# Side-chain swaps in a nanobody against Ribonuclease BN

A phenylalanine on a helix of Ribonuclease BN marks the site that this nanobody faces. Nearby lie a loop of basic residues and a stretch rich in proline and methionine. Every structure and every effect on binding described here is computed rather than measured.

Target sequence: MSYRCTILGCGSSGGVPRIGMNWGSCDPDNPKNRRLRCSALIERTGSGGRTSVLIDTSPDFREQILSTRLTALDGVLYTHDHADHTHGIDDLRMVAFAMKKRVDVYFNRETGESLKTRFKYCFETPAGSPYMPMLNGHEIDGLKPIAIAGGGGTISAQPVIQCHGSIQSLGYRVSNLAYSPDINDIPPQSIPLLEGLDVWIVDALRHTPHESHFSVKQALAWVERLKPKRTILTHMTSELDYETLVRQLPEGVEPAYDGMMISFT

Starting nanobody: EVQLVESGGGVVQPGGSLRLSCAASGFTLDNYNNYWYRQAAGIERELIASISFIGEIRYVDSVKGRFTISRDNSENTMYLQMNSLRAEDTGLYYCATLDPLDPHAEPVWGQGTLVTVSS

Predicted structure:
Amino acid sequence: MSYRCTILGCGSSGGVPRIGMNWGSCDPDNPKNRRLRCSALIERTGSGGRTSVLIDTSPDFREQILSTRLTALDGVLYTHDHADHTHGIDDLRMVAFAMKKRVDVYFNRETGESLKTRFKYCFETPAGSPYMPMLNGHEIDGLKPIAIAGGGGTISAQPVIQCHGSIQSLGYRVSNLAYSPDINDIPPQSIPLLEGLDVWIVDALRHTPHESHFSVKQALAWVERLKPKRTILTHMTSELDYETLVRQLPEGVEPAYDGMMISFT
Amino acid sequence: EVQLVESGGGVVQPGGSLRLSCAASGFTLDNYNNYWYRQAAGIERELIASISFIGEIRYVDSVKGRFTISRDNSENTMYLQMNSLRAEDTGLYYCATLDPLDPHAEPVWGQGTLVTVSS
């Protein structure tokens, strides 16, 4: 049995380049510097086909899903309620239509309350409207793993509580891969969940500190402590040129690029 | 050109049954959310039953257990089987359809079929 993670977007909240055509330090001629907003697709292949789980619905959701050629999602996991992780949620109605089934989405209580307030029609019939909602919202039960069944078998996603400035975000661990966007520190109860990783996809916003994201240096300090076999940096601003990072990063650490595929067991 | 045409209305005694039909043309009914509404004299239209594009069915409490909505995709037709009819079920019955892919869509309405329940 095999898993695959596809990084659908690895840019900061404004993407790379930002609107206004500002590439920062990124070489605009290198396609690996064009970064959509953060999302990842985890797939499991089995005898019955594939199970597909999406993490976050970025503002670039339509382009990201079209690039995968998927016509179905077995589940969607949300990390937190910020716009660059949620604002593609409306386009899940196209997935629901293609599947002839509501899309199952998963969030903690705080994220769920935020999404149900901002996108109420996705979850509930609006007053005075005949519109029927396209999503099934599921509140995550503490730190219990989420089991998402599909044609490829079950994907078990372990929520991992993360510090994200003044709020918490959720990372997700599947088997020996963890996806940790939008993180500036790891609370003590989460550290054991990030041990023994083959692959760690982790937030590294820029070189200078930020109150809600790891800098490159801070991410690398955690890599030294946790010792994953392979580390992939995501959620990168236009300060972080792809080729410059490839030359500067230690062995076993590499920057992401949109469309990057990672096989794991 | 999206059209909905209701039929099957008529006069019936209390406790009787009627079957309403809603024939659709210009679109495929099962790709849409489909509705039955009724309007009694002097009252606003009331949603009474629905069947979504994924087959989810809902009823208002006043008709639950007495009315059954169904859809025949090969005939592109929706039905409302009305049993145990009461005087308060008298009214003009409309079918409506709504594009599930457009959250700003307005319903498309039929012209209605009259149901009279009288002793």
């Amino acid at each position: 049995m095999s898993y695959r993670c596809t990084i659908l977007g690895c840019g900061s909240s404004g993407g790379v380049p930002r609107i206004g055509m500002n590439w920062g330090s990124c070489d605009p001629d290198n396609p690996k510097n064009r970064r959509l907003r953060c999302s990842a697709l985890i797939e499991r292949t089995g005898s019955g086909g594939r199970t597909s789980v999406l993490i976050d619905t970025s503002p670039d959701f339509r382009e990201q899903i079209l690039s995968t050629r998927l016509t179905a999602l077995d589940g969607v996991l949300y990390t937190h309620d910020h716009a660059d992780h949620t604002h593609g949620i409306d386009d899940l109605r196209m997935v629901a239509f293609a599947m002839k089934k509501r899309v199952d989405v998963y969030f903690n209580r705080e994220t769920g309350e935020s999404l149900k307030t901002r996108f109420k029609y996705c979850f509930e019939t609006p007053a005075g409207s005949p519109y029927m909602p396209m999503l099934n919202g599921h509140e995550i039960d503490g730190l219990k793993p989420i089991a998402i069944a599909g044609g490829g078998g079950t994907i078990s996603a372990q929520p991992v509580i993360q510090c994200h400035g003044s709020i918490q975000s959720l990372g997700y661990r599947v088997s020996n891969l963890a996806y940790s966007p939008d993180i500036n520190d790891i609370p003590p109860q989460s550290i054991p969940l990030l041990e023994g990783l083959d692959v760690w996809i982790v937030d590294a916003l820029r070189h200078t500190p930020h109150e809600s994201h790891f800098s490159v240096k801070q991410a690398l300090a955690w890599v030294e402590r946790l010792k994953p076999k392979r580390t992939i940096l995501t959620h990168m601003t236009s300060e972080l040129d792809y080729e410059t990072l490839v030359r500067q990063l230690p062995e076993g650490v590499e920057p992401a690029y949109d469309g990057m595929m990672i096989s794991f067991t | 050109e999206v059209q909905l045409v209701e039929s099957g209305g008529g006069v019936v005694q209390p406790g009787g049954s009627l079957r309403l039909s809603c024939a659709a043309s210009g679109f495929t009914l099962d790709n849409y959310n489909n509705y039955w509404y009724r309007q009694a004299a002097g009252i606003e239209r009331e949603l009474i039953a629905s069947i979504s594009f994924i087959g989810e069915i809902r009823y208002v409490d006043s008709v639950k257990g007495r009315f059954t909505i169904s859809r025949d995709n090969s005939e592109n037709t929706m039905y409302l089987q009305m049993n145990s009819l009461r005087a308060e079920d008298t009214g003009l019955y409309y079918c409506a359809t709504l594009d599930p892919l457009d959250p700003h869509a307005e319903p498309v309405w039929g012209q209605g079929t009259l149901v009279t329940v009288s002793s």

Numbering is sequential along each chain and follows no antibody scheme. All swaps are in the binder, and each variant is built on and compared with the running best, initially the starting nanobody.

## 1. P100->K

P100->K is predicted to destabilize the complex severely and is not kept. The CDR3 proline rests against target F97, whereas the lysine variant cannot be placed reliably on the target. A flexible, charged chain is probably a poor substitute for a compact ring that both covers the phenylalanine and stiffens the loop.

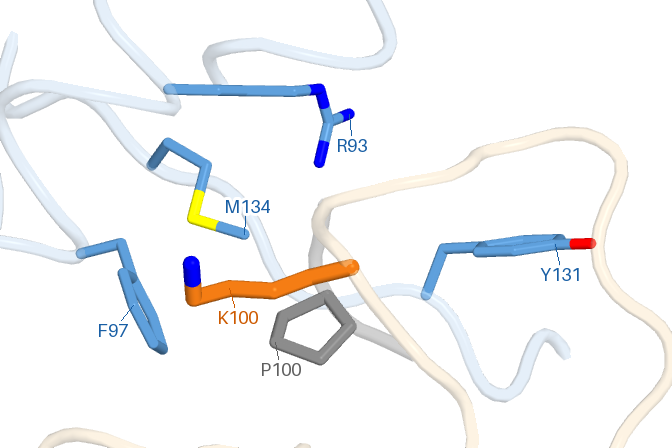
P100->K near target R93, F97, Y131 and M134, with the old side chain in gray, the new one in orange and target residues in blue. In every panel, a dashed line is a polar contact in that particular model; the description keeps to bonds found in a majority of the models.

## 2. R58->Q

R58->Q leaves computed binding about the same, so arginine stays. In CDR2 it hydrogen-bonds to target T125 but lies close to the like charge of target R102. Glutamine makes no lasting contact, while binder P103 gains one with target R93. The lost bond and the relieved repulsion may roughly cancel.

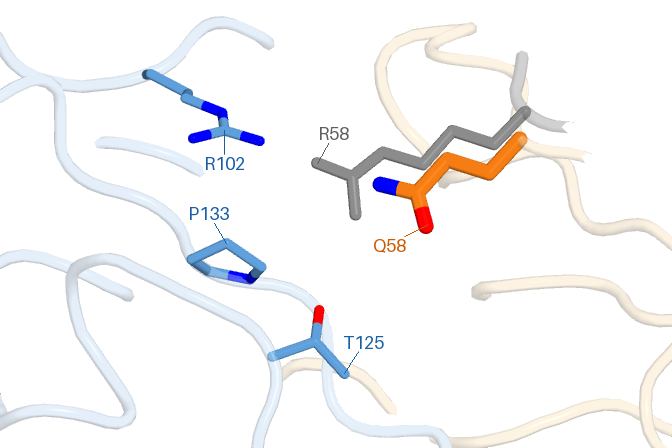
R58->Q with target R102, T125 and P133.

## 3. L101->Y

With L101->Y, computed binding goes down sharply, and the swap is dropped. The CDR3 leucine lies against target M94 and F97 while its backbone hydrogen-bonds to target R93. No dependable arrangement emerges with tyrosine, suggesting that its long, rigid ring does not fit against this helix.

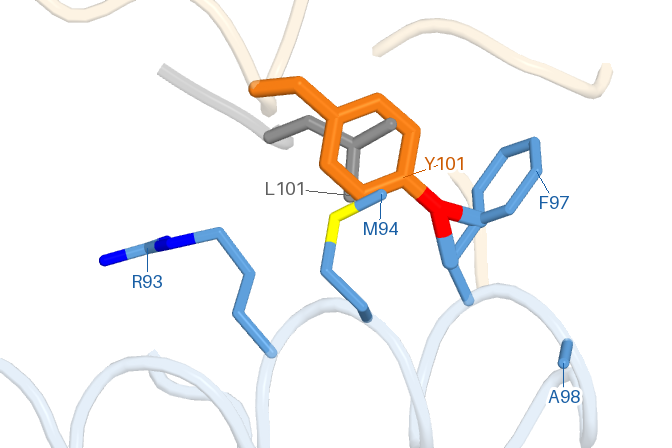
L101->Y with target R93, M94, F97 and A98.

## 4. N33->W

N33->W is predicted to strengthen binding and becomes the running best. Asparagine at this CDR1 position reaches only target M132, whereas tryptophan also meets target Y131 and M134. The broad indole plausibly covers aromatic and methionine surface that a small polar amide leaves exposed.

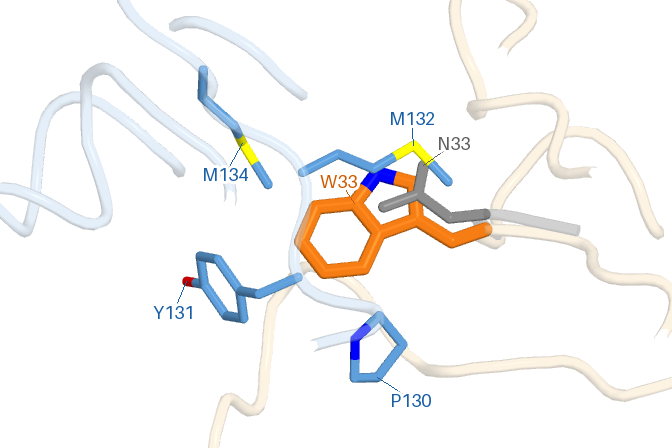
N33->W with target P130, Y131, M132 and M134.

## 5. I54->A

I54->A is computed to be roughly neutral and is not carried forward. The CDR2 isoleucine leans on target K100 and K101, and alanine retains only the K100 contact. The extra reach toward target K101 therefore seems to contribute little.

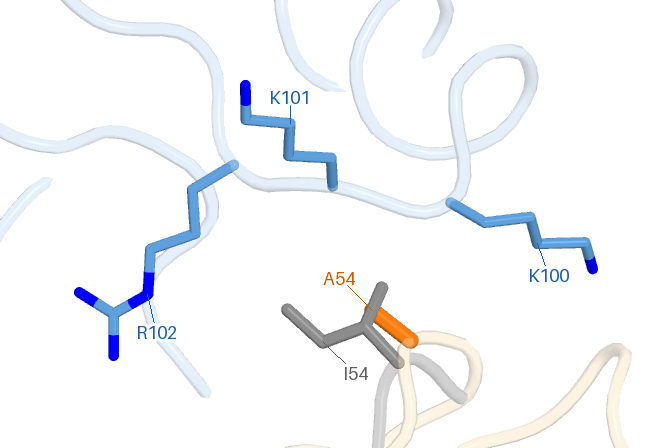
I54->A with target K100, K101 and R102.

## 6. F53->Q + I54->E

F53->Q + I54->E is computed to be highly unfavorable, and neither swap is kept. Binder F53 normally nestles among target A96, F97, K100 and M134, with binder I54 against target K100 and K101. The variant has no well-defined position on the target. Since position 54 tolerates alanine, loss of the aromatic ring is the likelier cause, although harm from the glutamate cannot be excluded.

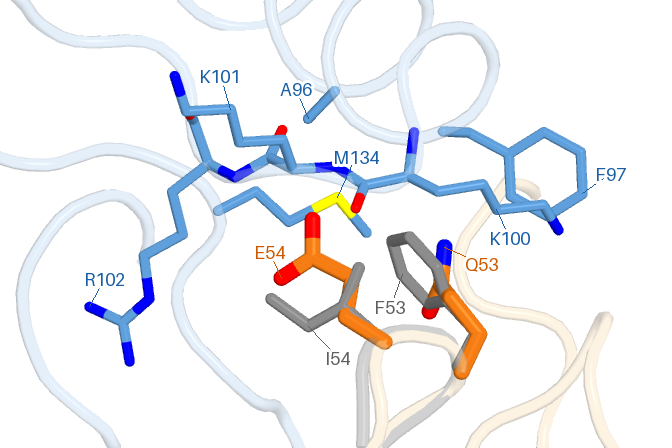
F53->Q + I54->E, laid onto the earlier design's pose, with target A96, F97, K100, K101, R102 and M134.

## 7. I51->L + E56->R

I51->L + E56->R is predicted to weaken binding greatly and is discarded. In CDR2, I51 only grazes target M132, while binder E56 forms a salt bridge with target R102. The variant yields no trustworthy complex. Turning an attractive charge pair into a repulsive one would explain this, but the effect of the leucine cannot be separated out.

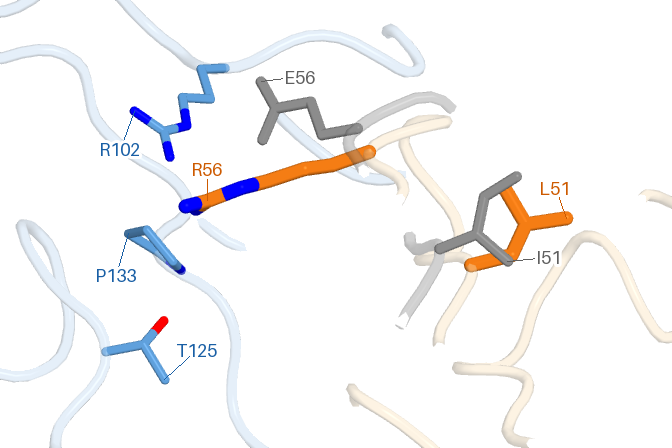
I51->L + E56->R with target R102, T125 and P133.

## 8. N31->V + L101->Y

Computed binding falls steeply with N31->V + L101->Y, leaving the running best unchanged. Binder N31 touches target F97 and hydrogen-bonds to target K100, and binder L101 engages target R93, M94 and F97. The variant's placement is too uncertain to assign contacts. Valine lacks the hydrogen-bonding amide, but the tyrosine alone is very damaging in variant 3, so the cost of valine remains unknown.

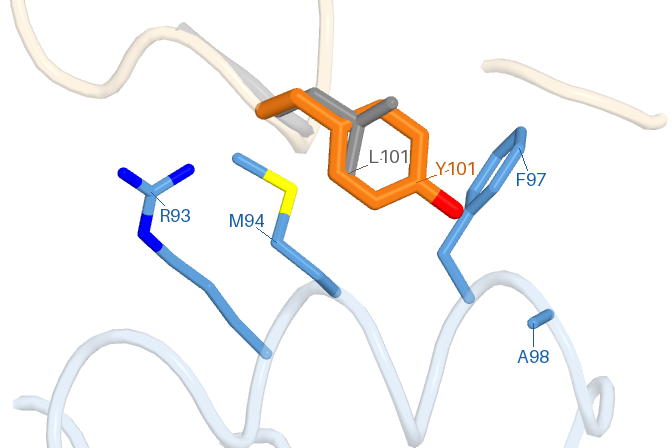
L101->Y, with the variant laid onto the earlier design's pose, beside target R93, M94, F97 and A98.

## 9. Y35->H

Y35->H is predicted to stabilize the complex and joins W33 in the running best. Both rings sit against target P130 and hydrogen-bond to its backbone. Histidine gives up the tyrosine's contact with target M132, which binder S50 and R58 now touch. The shorter ring may preserve the polar link while letting CDR2 settle around the methionine.

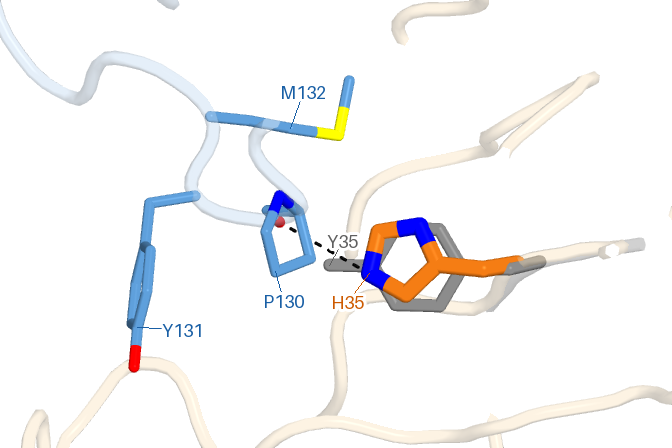
Y35->H with target P130, Y131 and M132.

## 10. D30->G + L98->S

D30->G + L98->S is computed to be unfavorable and is set aside. Binder D30 only brushes target K100 at this stage, and glycine has no steady partner. In CDR3, L98 covers target P130 and Y131, whereas serine scarcely reaches the proline. Binder H35 also loses its hydrogen bond, although binder P103 gains packing with target R93 and Y131. A looser hold on the proline loop is a likely cause, but added flexibility from glycine may contribute.

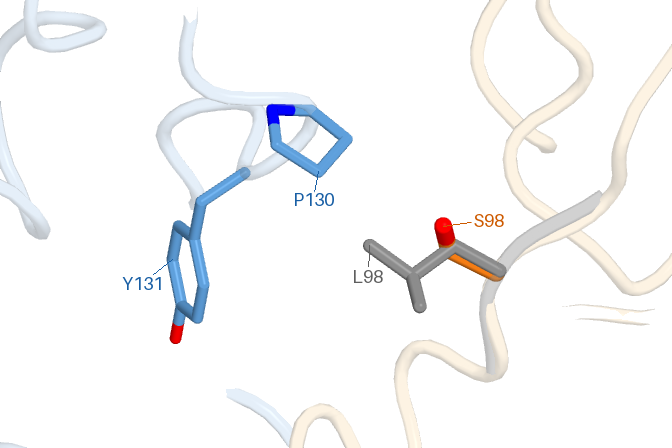
L98->S with target P130 and Y131.

## 11. W33->L

W33->L is predicted to weaken binding, so tryptophan remains. Leucine keeps the contact with target Y131 but loses target M132 and M134, and binder S50 also parts from M132. Hydrophobicity alone appears insufficient here: neither leucine nor the original asparagine spans the whole patch.

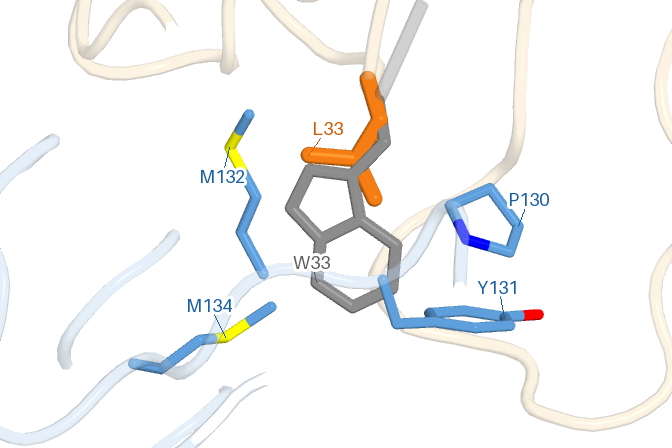
W33->L with target P130, Y131, M132 and M134.

## 12. S52->F

Computed binding goes down with S52->F, and serine is retained. The small CDR2 residue touches only target M132, while phenylalanine adds target P130 and Y131. Its neighbours rearrange: binder L47 and F53 gain contacts, but binder S50, I54 and R58 lose theirs with target M132, K101 and T125, respectively. Binder R58 also comes close to the positive charge of target R102. The ring seems to win its contacts at the expense of the surrounding fit.

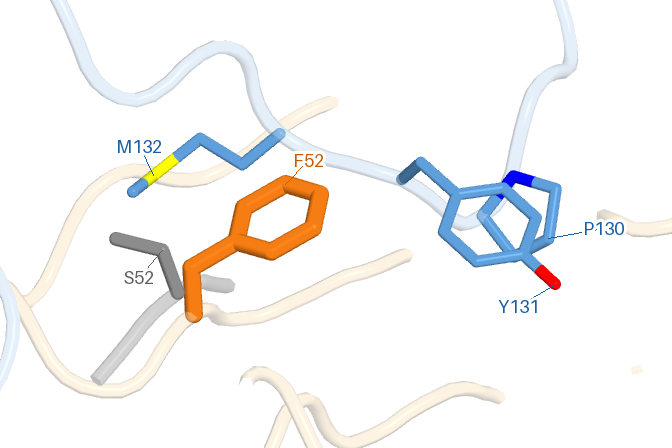
S52->F with target P130, Y131 and M132.

## 13. F53->W

F53->W is predicted to destabilize the complex and is not adopted. Tryptophan meets target A96, F97 and M134 just as phenylalanine does, but it loses target K100. This hollow may be better matched to a phenyl ring than to the larger indole.

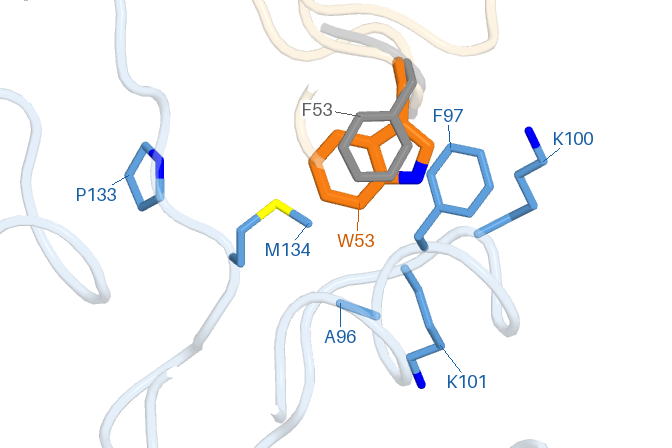
F53->W with target A96, F97, K100, K101, P133 and M134.

## 14. N31->I + L101->W

N31->I + L101->W brings a large drop in computed binding and is rejected. Isoleucine stays on target F97 but cannot make the asparagine's hydrogen bond to target K100. Tryptophan lies against target R93 and M94, without the leucine's backbone hydrogen bond or its contact with target F97.

Binder P100 also leaves that phenylalanine and binder W33 leaves target M134, while binder I54 picks up target A96 and R102. As in variant 3, a bulky ring at 101 may dislodge CDR3, though either swap could share in the loss.

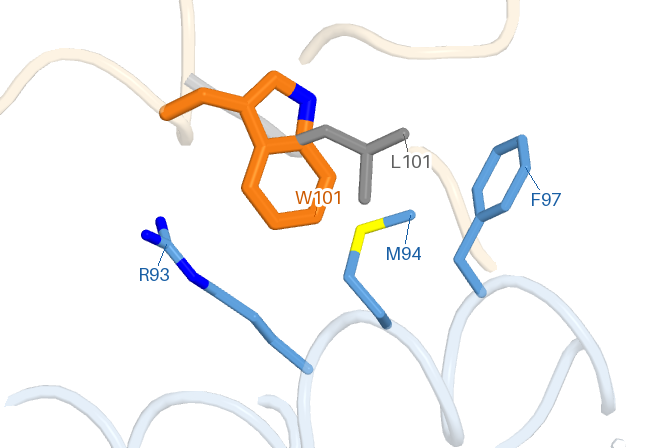
L101->W with target R93, M94 and F97.

## 15. E56->D

E56->D makes little difference to predicted binding, and glutamate stays. Both acids form the salt bridge with target R102, which suggests that charge matters more than side-chain length at this position.

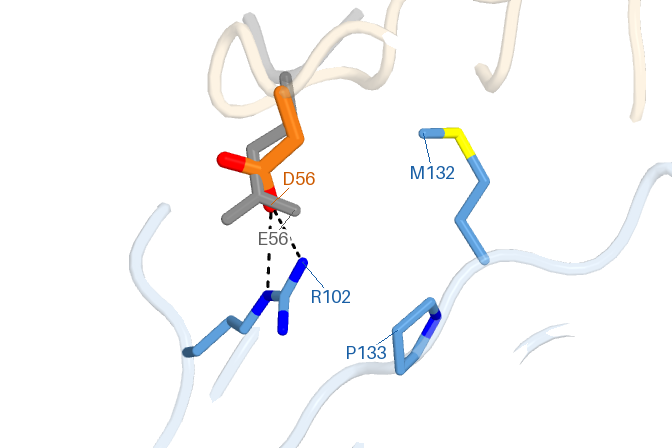
E56->D with target R102, M132 and P133.

## 16. L101->V + P103->R

Computed binding goes up with L101->V + P103->R, and both swaps enter the running best. Valine preserves the leucine's backbone hydrogen bond to target R93 and its contacts with target M94 and F97. At 103, a backbone hydrogen bond to target Y131 gives way to a salt bridge with target D90, and the arginine lies along target R93 despite their like charges. Binder I54 also reaches target R102. The new charge pair is a plausible source of the gain, but neither swap is tested alone.

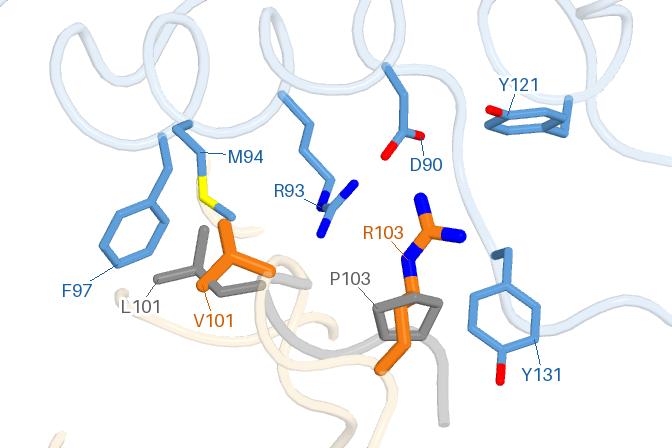
L101->V + P103->R with target D90, R93, M94, F97, Y121 and Y131.

## 17. L98->T

L98->T is computed to be unfavorable, so leucine is kept. Threonine still touches target P130 and Y131 and adds a hydrogen bond to the proline's backbone, while binder R103 gains target Y121. However, binder S50 loses target M132 and binder I54 loses target R102. These mixed changes do not clearly explain the result, though the larger nonpolar surface of leucine may be worth more than the new bond.

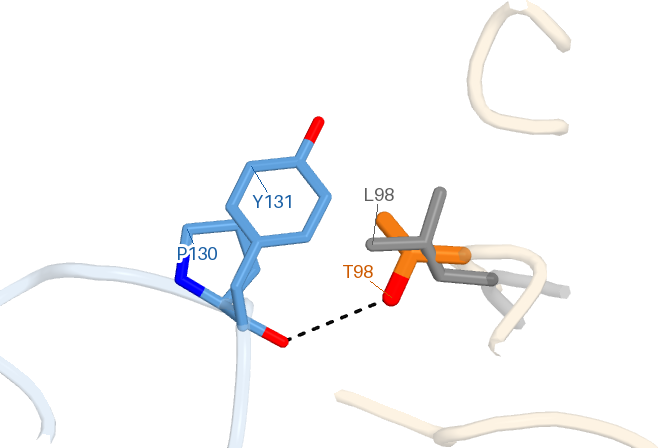
L98->T with target P130 and Y131.

## The resulting design

The best design overall is variant 16, which carries N33->W + Y35->H + L101->V + P103->R. It is predicted to bind far more strongly than the starting nanobody, and its interface is modelled with confidence.

Final sequence: EVQLVESGGGVVQPGGSLRLSCAASGFTLDNYWNHWYRQAAGIERELIASISFIGEIRYVDSVKGRFTISRDNSENTMYLQMNSLRAEDTGLYYCATLDPVDRHAEPVWGQGTLVTVSS

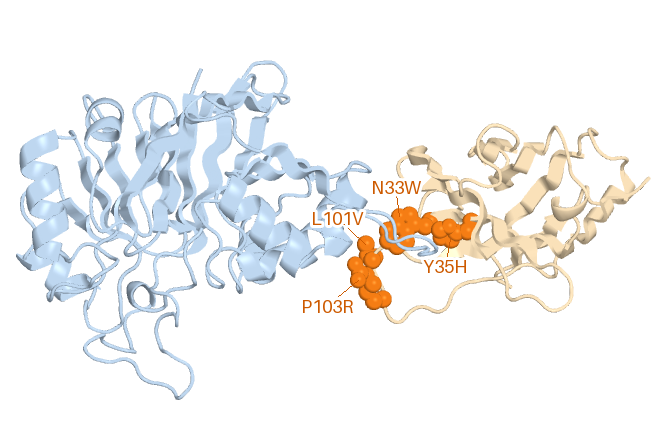
The whole final complex, with the target in pale blue, the binder in pale orange and the side chains that differ from the start as orange spheres.

## What this target wants from a binder

Around target F97, the predictions favor close, mostly nonpolar packing from the binder: phenylalanine at 53, proline at 100 and a compact aliphatic residue at 101, whose backbone bonds to target R93. Binder N31 adds a hydrogen bond to target K100, although its separate value is untested. Along target P130 to M134, they favor a binder with a broad tryptophan at 33, a hydrogen-bonding histidine at 35, a small residue at 52 and leucine at 98.

The charged parts of the site appear to prefer complementary partners, with either acid at binder position 56 facing target R102 and an arginine at 103, tested only alongside binder V101, facing target D90. Binder positions 54 and 58 tolerate alanine and glutamine, respectively.

In the binder, the predictions argue against aromatic bulk at 52 or 101, a larger ring at 53, lysine at 100 and small polar residues at 98. Paired swaps also caution against a polar residue at 53 or a positive charge at 56. Added bulk seems to help where it covers open target surface and leaves the neighbouring contacts intact.